The target is a fibronectin type-III domain-containing protein from Caldanaerobacter subterraneus subsp. tengcongensis, and the binder is a nanobody, a single antibody domain that reaches its target mainly through three loops, CDR1, CDR2 and CDR3.

Target sequence: MTVPDEPVGFWVESIPGNDHTLLLTWSETKGAKYYEIYLVSDSTYKFIASTDKLEYYVTNLSPNTKYTFALIAVNELGPSNFVTASSTTDRGGHHHHHH

Starting nanobody sequence: QVQLVESGGGLVQAGGSLRLSCAVSGRTSNVIFMGWFRQAPGKEREFVATISARSGRALYADSVKGRFTISRDTAKNMVFLQMNSLKIEDTALYYCAVVVPDIRGFRINIKVNYYWGQGTQVTVSS

Predicted starting complex, target first:
């Protein structure tokens, strides 16, 4: 048994009409028991969540802001290398009152 | 860039208990995983227990489930292994390990590095 492979297909998408949330998706990773998600900033890694799923919504973000995330797959022997992906939240200040 | 010091090994009768400790010093802010591995004479090193330094999620080898408990003190950068109901087959050199991402530059793929202690001997007698 070895540590998991690096995740593949790691993608971050903006959500039209939702300026505070980004959707993270990835492919099932050989050897993984679960995944950990980190927010990357200036060579620091802030833990966001662990999950057994292949997707995660990161909420409470600022509008029109680029975010970079890192993902690892984890098993009994430890984590894979990190992979990263980035996206920009939708622009804030949209007028949904004007009708 | 990190140093690991294990302690708590020794000689114990079967059915007894030991508590292993590992102190991690140096550049510890980026440690993401900690664990215990063991190697008996003539065998390959094997996984015993690991814990995420961030989430606290622990995983155990089937051979130790229900008998061993991994825990951590994140403030003191320590990881512990409580070993209960010890068996003769638990006799081994027990290694502490930590995993740290390579922070030298921002890249698409970030390699992780394992750091190992010197090991502490656990010997279980009948």
């Amino acid at each position: 048994m070895t540590v998991p492979d690096e995740p593949v297909g790691f993608w971050v998408e903006s959500i039209p009409g939702n300026d505070h949330t980004l959707l993270l998706t990835w492919s099932e990773t050989k050897g993984a028991k679960y995944y950990e998600i980190y927010l990357v900033s200036d060579s620091t890694y802030k833990f966001i969540a662990s999950t057994d799923k292949l997707e995660y919504y990161v909420t409470n973000l600022s509008p029109n802001t680029k975010y970079t995330f890192a993902l690892i797959a984890v098993n009994e022997l430890g984590p894979s290398n990190f992979v990263t992906a980035s996206s920009t939240t939708d622009r804030g200040g949209h007028h949904h009152h004007h009708h | 860039q990190v140093q690991l010091v294990e302690s708590g090994g020794g000689l114990v009768q079967a059915g007894g208990s030991l508590r292993l400790s590992c102190a991690v010093s140096g550049r510890t802010s980026n440690v993401i995983f900690m664990g215990w591995f063991r190697q008996a004479p003539g065998k390959e090193r094997e996984f015993v227990a690991t814990i995420s330094a961030r989430s606290g999620r622990a995983l155990y080898a089937d051979s130790v489930k229900g008998r061993f408990t991994i825990s951590r003190d994140t403030a003191k950068n320590m990881v512990f292994l409580q070993m209960n109901s010890l068996k003769i087959e638990d006799t081994a050199l027990y290694y502490c390990a930590v995993v740290v991402p390579d922070i030298r530059g921002f890249r698409i793929n970030i390699k992780v590095n394992y750091y190992w202690g010197q090991g502490t001997q656990v010997t279980v007698s009948s």

Residues are numbered sequentially along each chain as shown, not by an antibody scheme. Every structure described here, and every gain, loss or standstill, is a computational estimate, not a laboratory result.

The site on the target combines a strand surface with neighboring loops. The strands offer aromatic residues, Tyr34, Tyr38, Tyr45 and Phe47, with the acidic Glu36 among them. Beside them runs a loop stretch from Asn75 to Phe82, which includes Leu77, Gly78 and Pro79, and Asp52 adds a second acidic spot. In the starting model, the nanobody's CDR1 residues Ile32 and Phe33 lie against the loop stretch. CDR2 covers the strands with a mix of polar and charged contacts, and CDR3 runs along target residues Asn81 to Thr84. Each step below is judged against the parent, the best design so far.

The first step makes two replacements in CDR3, p.Phe106Gln and p.Arg107Lys. In the parent, Phe106 only grazes the target's Val40, and Arg107 only grazes its Thr84. The double variant is predicted to bind about as well as the parent, which stays in place. Gln106 finds no lasting contact, Lys107 still grazes Thr84, and a backbone hydrogen bond from binder Ile108 to Thr84 disappears. Both original side chains had little contact to lose, which probably explains the small effect.

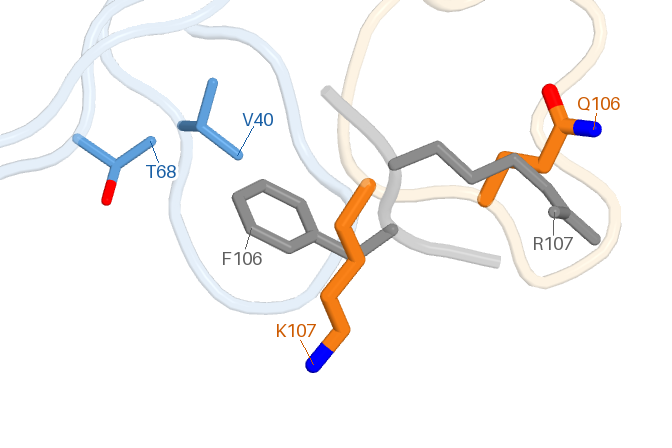
Close-up of p.Phe106Gln and p.Arg107Lys, with the old side chains in gray, the new ones in orange and target residues Val40 and Thr68 in blue. In every panel, a dashed line is a polar contact in that particular model; the text follows the consensus of the predictions, so the two can differ.

The next step is a single replacement late in CDR3, p.Val112Ile. Val112 rests against the target's Phe82, while its backbone hydrogen-bonds to Asn81. The variant is a poorer predicted binder, so the parent is kept. Ile112 holds the backbone bond to Asn81, but its side chain now meets Pro79 instead of Phe82, and Ile108 again loses a backbone bond to Thr84. The two side chains are equally greasy, so the likely problem is size: the slightly larger one seems to fit less well beside Phe82.

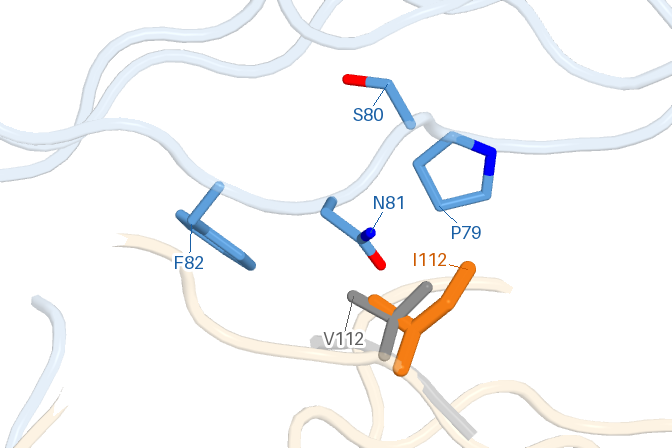
Close-up of p.Val112Ile, with target residues Pro79, Ser80, Asn81 and Phe82.

At the start of CDR3, Val99 sits against the target's Pro79, and this step trims it with p.Val99Ala. The replacement is computed to be neutral, and the parent does not change. Ala99 still touches Pro79. Nearby, the side chain of binder Tyr114 moves its hydrogen bond from the backbone of Leu77 to that of Pro79 and also packs against that proline. The new Tyr114 contacts may make up for the smaller side chain at 99.

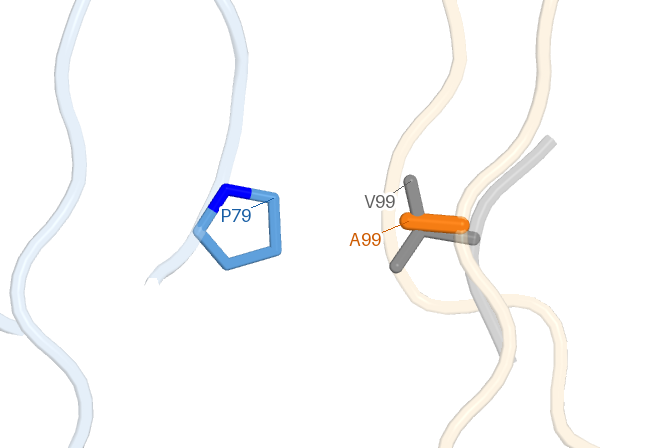
Close-up of p.Val99Ala, with target residue Pro79.

Two loops change together in the following step, through p.Arg54Ile in CDR2 and p.Asn109Tyr in CDR3. Arg54 lies across the target's Tyr38 and Phe47, and Asn109 hydrogen-bonds to its Glu6. The pair is computed to be strongly unfavorable, and the parent stays. The model gives no dependable placement for the altered binder, so there are no new contacts to read. Nor can the loss be assigned to either replacement, since neither is tested alone here.

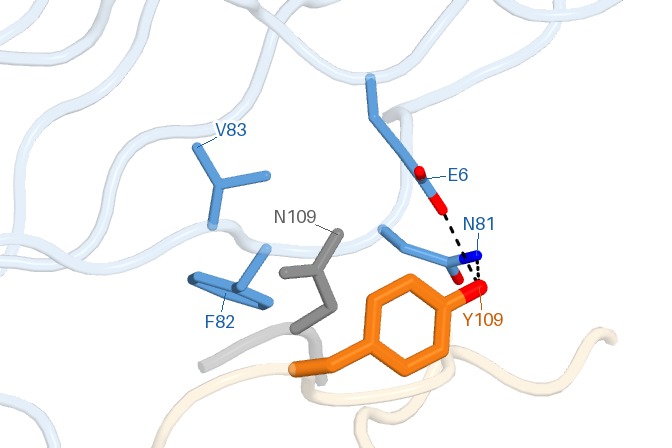
Close-up of p.Asn109Tyr, with target residues Glu6, Asn81, Phe82 and Val83.

Position 106 returns on its own with p.Phe106Thr, which swaps the large aromatic ring for a small polar side chain. As before, Phe106 merely grazes the target's Val40. The variant is predicted to bind neither better nor worse, and the parent is retained. Thr106 makes no lasting contact. In this parent the ring seems to contribute little, in keeping with the result for glutamine at the same place.

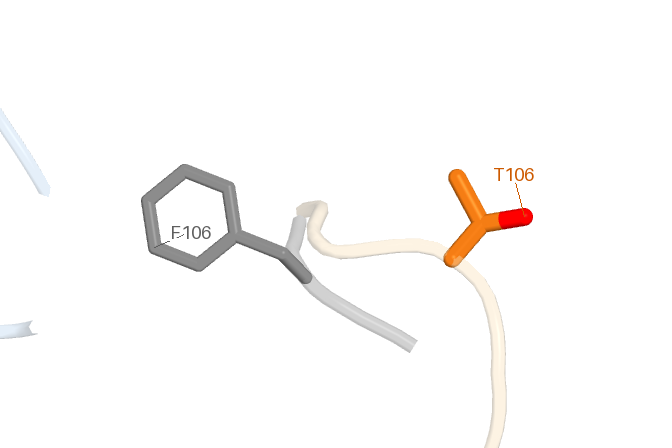
Close-up of p.Phe106Thr, with the old binder laid onto the new pose and no target residue close enough to be drawn.

In CDR1, Phe33 reaches into the loop stretch and touches the target's Val74, Gly78 and Pro79. The step p.Phe33Ala removes its ring. This single replacement is predicted to bind far worse, and the parent stands. The altered complex has no trustworthy pose, so the lost contacts cannot be traced one by one. Still, alanine offers much less nonpolar surface than phenylalanine, and the missing bulk is the probable cause.

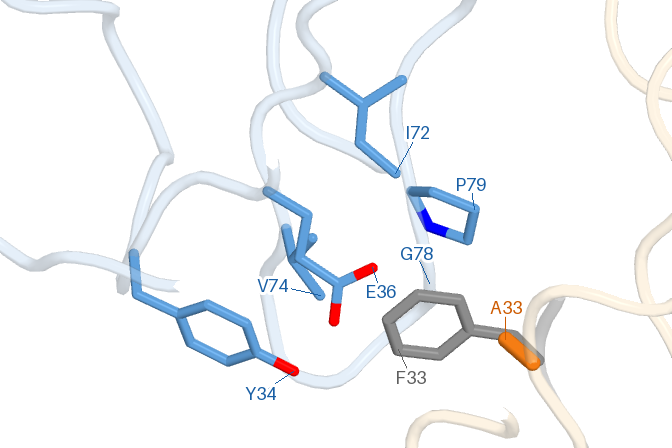
Close-up of p.Phe33Ala, with target residues Tyr34, Glu36, Ile72, Val74, Gly78 and Pro79.

The same CDR1 position changes again, now with two partners: p.Phe33Ile, p.Ser55Asn in CDR2 and p.Ile108Ala in CDR3. Phe33 has the contacts just described. Ser55 hydrogen-bonds to the target's Glu36 and touches Phe47, and the backbone of Ile108 bonds to Thr84. The triple variant is a much poorer predicted binder, and the parent remains. Once more no reliable pose emerges. Isoleucine is greasy but not aromatic, which may matter at 33, yet the three effects cannot be separated.

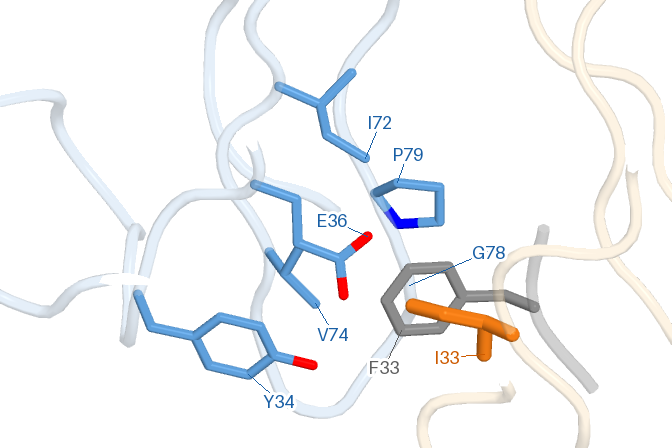
Close-up of p.Phe33Ile, with target residues Tyr34, Glu36, Ile72, Val74, Gly78 and Pro79.

Position 54 in CDR2 is now tested alone with p.Arg54Phe. Arg54 lies against the target's Tyr38 and Phe47, two aromatic residues. The replacement is computed to be favorable, and the variant becomes the new parent. Phe54 touches the same two residues, so the list of contacts does not change; their character does. An uncharged aromatic ring probably suits this aromatic patch better than a charged side chain.

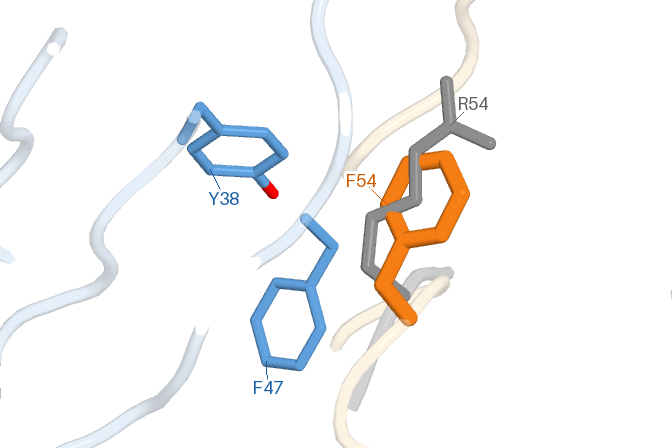
Close-up of p.Arg54Phe, with target residues Tyr38 and Phe47.

Building on Phe54, the next step joins p.Ser55Asn and p.Arg57Ser in CDR2 with p.Ile110Ser in CDR3. Ser55 bonds to the target's Glu36 and touches Phe47. Arg57 packs on Tyr34 and forms a salt bridge with Asp52. Ile110 packs on Tyr45 and Phe82 and pairs with Phe82 through its backbone. The combination is predicted to bind much more weakly, so the parent holds. Asn55 turns to the target's Ser50, Ser57 has no lasting contact, and Ser110 hydrogen-bonds to Tyr45 while keeping its backbone pairing. Loss of the salt bridge is a plausible contributor, because serine carries no charge, but the three replacements are not separated.

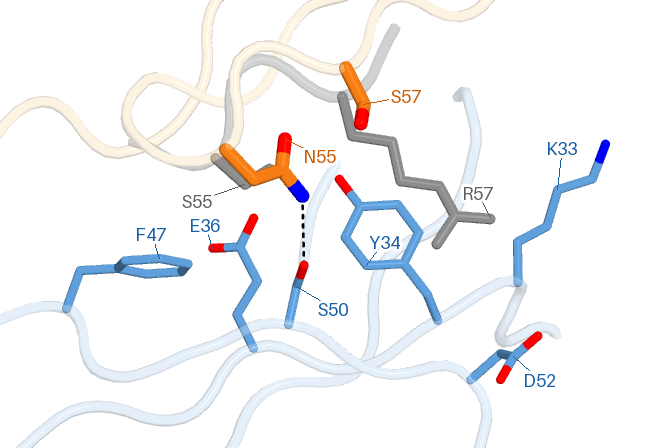
Close-up of p.Ser55Asn and p.Arg57Ser, with target residues Lys33, Tyr34, Glu36, Phe47, Ser50 and Asp52.

This step pairs p.Asn30Ser in CDR1 with p.Ile103Leu in CDR3. Asn30 has no lasting contact with the target, and Ile103 packs on its Tyr45. Together they make a better predicted binder, and both enter the new parent. Ser30 still touches nothing steadily, Leu103 still packs on Tyr45, and binder Ile32 gives up its contact with Pro79. None of this accounts for the gain, and neither replacement can claim it.

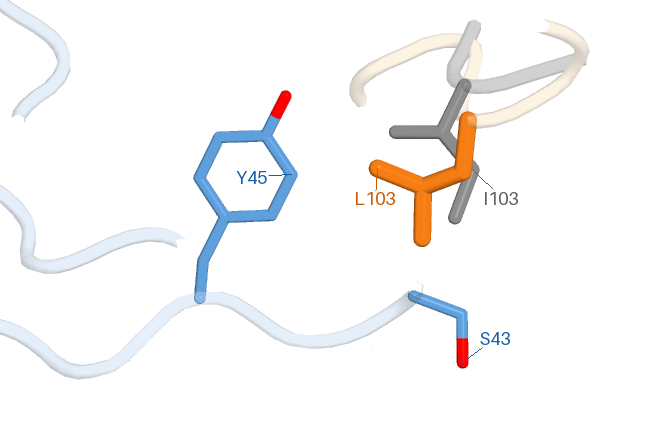
Close-up of p.Ile103Leu, with target residues Ser43 and Tyr45.

Three CDR3 replacements follow: p.Arg104Asp, p.Gly105Asn and p.Ile110Gly. Arg104 and Gly105 have no lasting target contact, whereas Ile110 packs on the target's Tyr45 and Phe82 and pairs with Phe82 through its backbone. The triple variant is predicted to bind more tightly and becomes the parent. Asp104 and Asn105 remain free of lasting contacts, and Gly110 keeps only the backbone pairing. Around them, Phe106 now packs on Tyr45 and Arg107 reaches Asp42, while Ile108 loses its backbone bonds to Thr84 and Asn109 its bond to Glu6. The loop may have settled differently, with gains outweighing losses, but which replacement is responsible remains open.

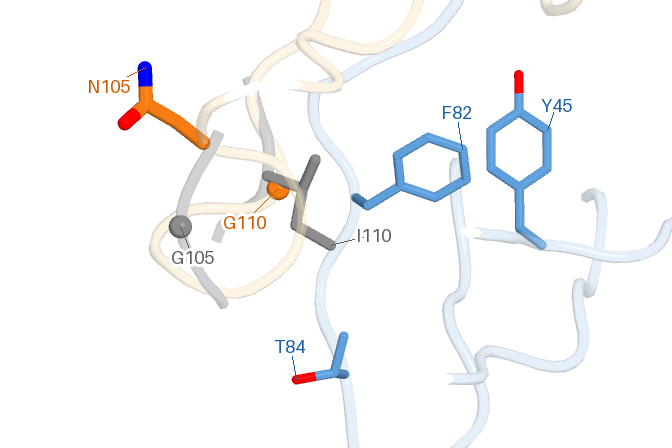
Close-up of p.Ile110Gly and p.Gly105Asn, with target residues Tyr45, Phe82 and Thr84.

CDR2 is revisited with p.Ser55Asp and p.Arg57Ser, alongside p.Val99Ile in CDR3. Ser55 still bonds to the target's Glu36 and touches Phe47, Arg57 still packs on Tyr34 and pairs with Asp52, and Val99 rests on Pro79. The set is computed to be highly unfavorable, and the parent is unchanged. No dependable pose is available. On charge alone, Asp55 would put a negative group near the negative Glu36, while Ser57 would give up the positive partner of Asp52. Both are likely handicaps, though their shares are unknown.

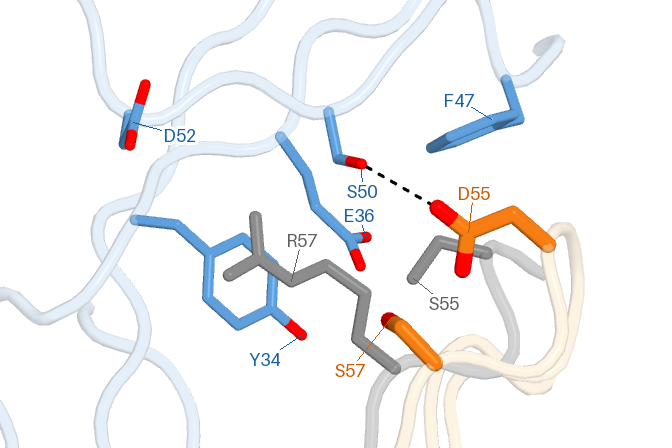
Close-up of p.Ser55Asp and p.Arg57Ser, with target residues Tyr34, Glu36, Phe47, Ser50 and Asp52.

A single CDR2 replacement comes next, p.Thr50Gln. The side chain of Thr50 hydrogen-bonds to the backbone of the target's Glu76 and packs on that residue. The variant is predicted to bind far worse, and the parent stays. Yet Gln50 keeps both contacts and adds a hydrogen bond to the backbone of Asn75. Meanwhile binder Phe33 leaves Leu77 and Gly78 for Glu36 and Ile72. The longer side chain may crowd Phe33 out of its place; a count of hydrogen bonds alone would miss this.

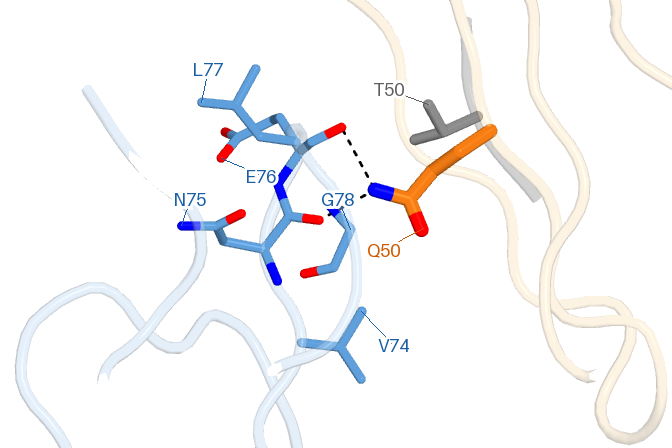
Close-up of p.Thr50Gln, with target residues Val74, Asn75, Glu76, Leu77 and Gly78.

Now p.Phe33Trp in CDR1 is combined with p.Val112Ala and p.Tyr114Pro in CDR3. Phe33 packs on the target's Val74, Leu77, Gly78 and Pro79. Val112 touches Asn81 and Phe82 and has a backbone bond to Asn81. Tyr114 packs on Val3 and Gly78 and hydrogen-bonds to the backbone of Pro79. This trio is a far poorer predicted binder, leaving the parent as it was. Trp33 loses Val74, Ala112 keeps only its backbone bond, and Pro114 has no lasting contact; Thr50 also lets go of Glu76. Proline cannot supply tyrosine's side-chain hydrogen bond, a likely part of the loss, but the replacements are not isolated.

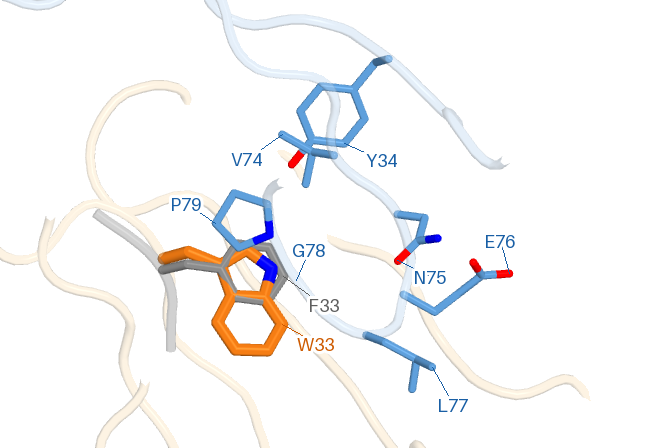
Close-up of p.Phe33Trp, with target residues Tyr34, Val74, Asn75, Glu76, Leu77, Gly78 and Pro79.

Two more CDR3 side chains shrink in the step that joins p.Val100Ala and p.Phe106Val. Val100 has no lasting contact, while Phe106 now packs on the target's Val40 and Tyr45. The pair is predicted to bind better, and both replacements join the parent. Ala100 still makes no lasting contact, and the backbone of Val106 hydrogen-bonds to Ser43. Ile108 newly packs on Ser43 and Tyr45, while Arg107 loses Asp42. A smaller residue at 106 may leave room for Ile108 to approach, though the credit belongs to the pair.

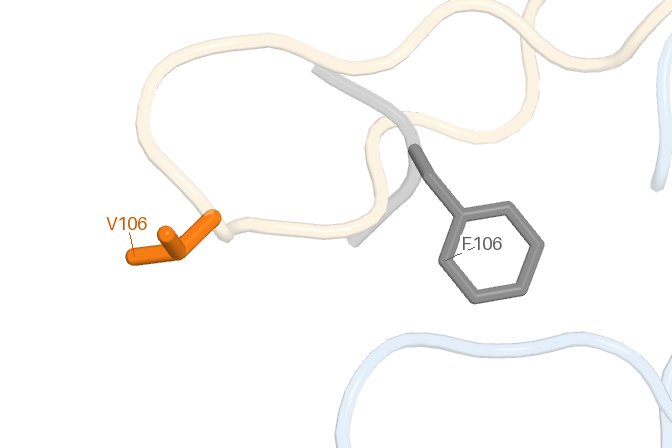
Close-up of p.Phe106Val, with the old binder laid onto the new pose and no target residue close enough to be drawn.

The following step makes p.Phe54Asn in CDR2 and p.Gly110Ser in CDR3. Phe54 covers the target's Tyr38 and Phe47, and Gly110 pairs with Phe82 through its backbone. The double variant is computed to be unfavorable, and the parent is kept. Asn54 hydrogen-bonds to Tyr38 and still touches Phe47, while Ser110 keeps the backbone pairing and adds packing on Phe82. Ile108, however, loses Ser43 and Tyr45. Asparagine brings less nonpolar surface to the aromatic patch, a probable cost, but Ser110 may share the blame.

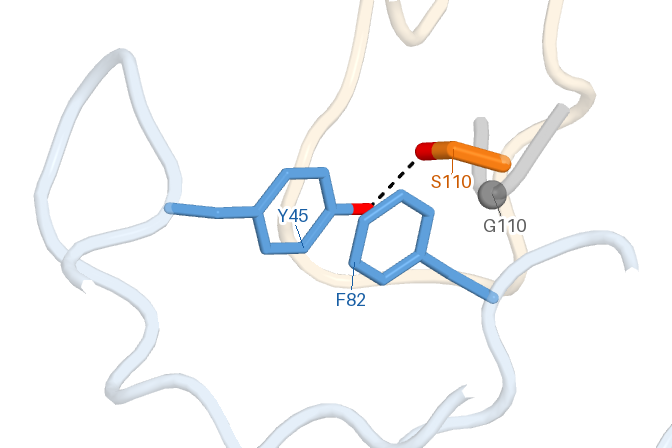
Close-up of p.Gly110Ser, with target residues Tyr45 and Phe82.

Three CDR3 positions change next, with p.Gly110Phe, p.Lys111Glu and p.Tyr114Gln. Gly110 has its backbone pairing with the target's Phe82, Lys111 grazes Asn81, and Tyr114 packs on Val3, Gly78 and Pro79 while hydrogen-bonding to the backbone of Pro79. The variant is predicted to bind much worse, and the parent persists. Phe110 packs widely, on Tyr45, Phe82 and Thr84, and Glu111 packs on Asn81. Gln114, though, only grazes Val3. Losing the aromatic ring at 114 probably hurts, and the added contacts at 110 evidently do not rescue the set.

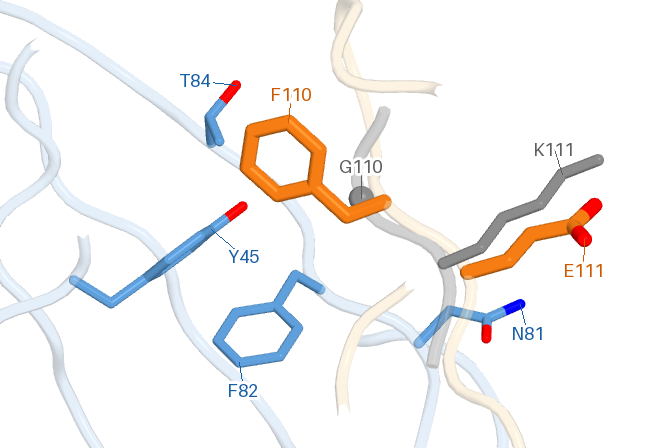
Close-up of p.Gly110Phe and p.Lys111Glu, with target residues Tyr45, Asn81, Phe82 and Thr84.

The next step combines p.Leu103Val with p.Gly110Glu, both in CDR3. Leu103 has no lasting contact in this parent, and Gly110 again contributes its backbone pairing with the target's Phe82. The pair is predicted to bind far more weakly, so the parent remains. Val103 stays without lasting contact. Glu110 keeps the pairing, packs on Phe82 and Thr84, and hydrogen-bonds to Thr84, but Tyr114 loses Gly78 and Pro79 and bonds to the backbone of Leu77 instead. The bulkier, charged side chain at 110 may disturb the loop, although the valine is not ruled out.

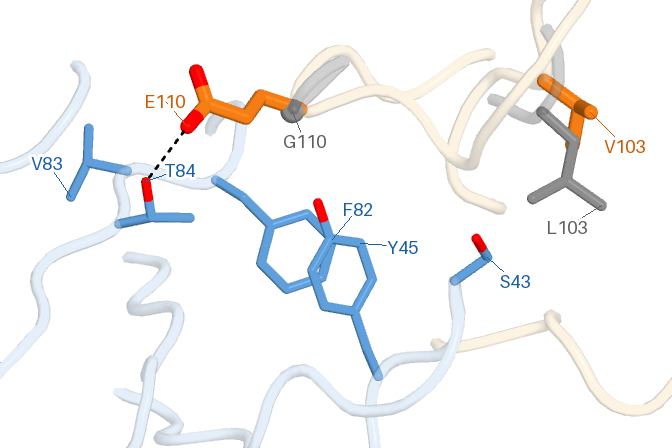
Close-up of p.Gly110Glu and p.Leu103Val, with target residues Ser43, Tyr45, Phe82, Val83 and Thr84.

That was the last step. The best design is the parent formed by p.Val100Ala and p.Phe106Val, which also carries p.Asn30Ser, p.Arg54Phe, p.Ile103Leu, p.Arg104Asp, p.Gly105Asn and p.Ile110Gly. It is predicted to bind far more tightly than the starting nanobody.

Final nanobody sequence: QVQLVESGGGLVQAGGSLRLSCAVSGRTSSVIFMGWFRQAPGKEREFVATISAFSGRALYADSVKGRFTISRDTAKNMVFLQMNSLKIEDTALYYCAVVAPDLDNVRINGKVNYYWGQGTQVTVSS

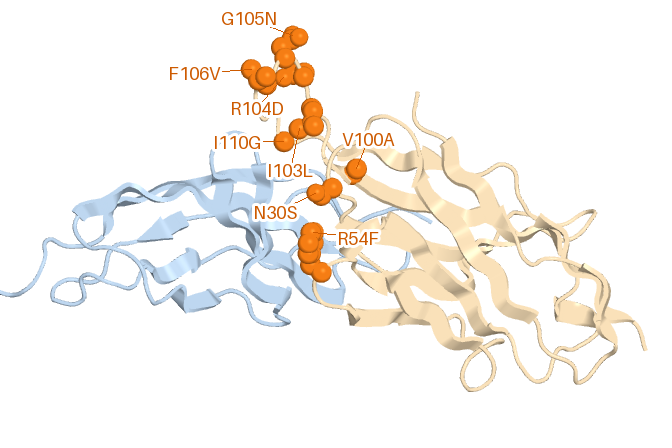
The whole final complex, with the target in pale blue, the binder in pale orange and the side chains that differ from the start as orange spheres.

Taken together, the predictions favor a binder that sets nonpolar and aromatic side chains against the target's greasy surfaces and matches its few charges. At binder position 33, phenylalanine is the best choice tried: alanine alone is very costly, and the sets containing isoleucine or tryptophan also fail. At 54, an aromatic ring suits the target's Tyr38 and Phe47 better than arginine, while isoleucine and asparagine appear only in losing pairs. Position 50 favors a compact threonine bonded to the backbone of Glu76 over the longer glutamine.

Beside them, it seems wise to keep Ser55 near the target's Glu36 and Arg57 paired with Asp52, since every set that alters them loses, though neither is tested alone. In CDR3, valine at 112 fits better than isoleucine, and Tyr114 looks worth keeping for its contacts around Pro79. Position 99 tolerates a cut to alanine. Position 106 tolerates polar residues in the early parent, and valine there belongs to a winning pair. At 110, glycine is part of the best design, and the serine, phenylalanine and glutamate sets all fall short even though each keeps the backbone pairing with Phe82.

What to avoid, then, is removing the ring at 33, lengthening the side chain at 50, or adding bulk at 110 merely to collect contacts. Several losing designs gain contacts on paper, so a new contact is worth most when the neighboring ones stay in place.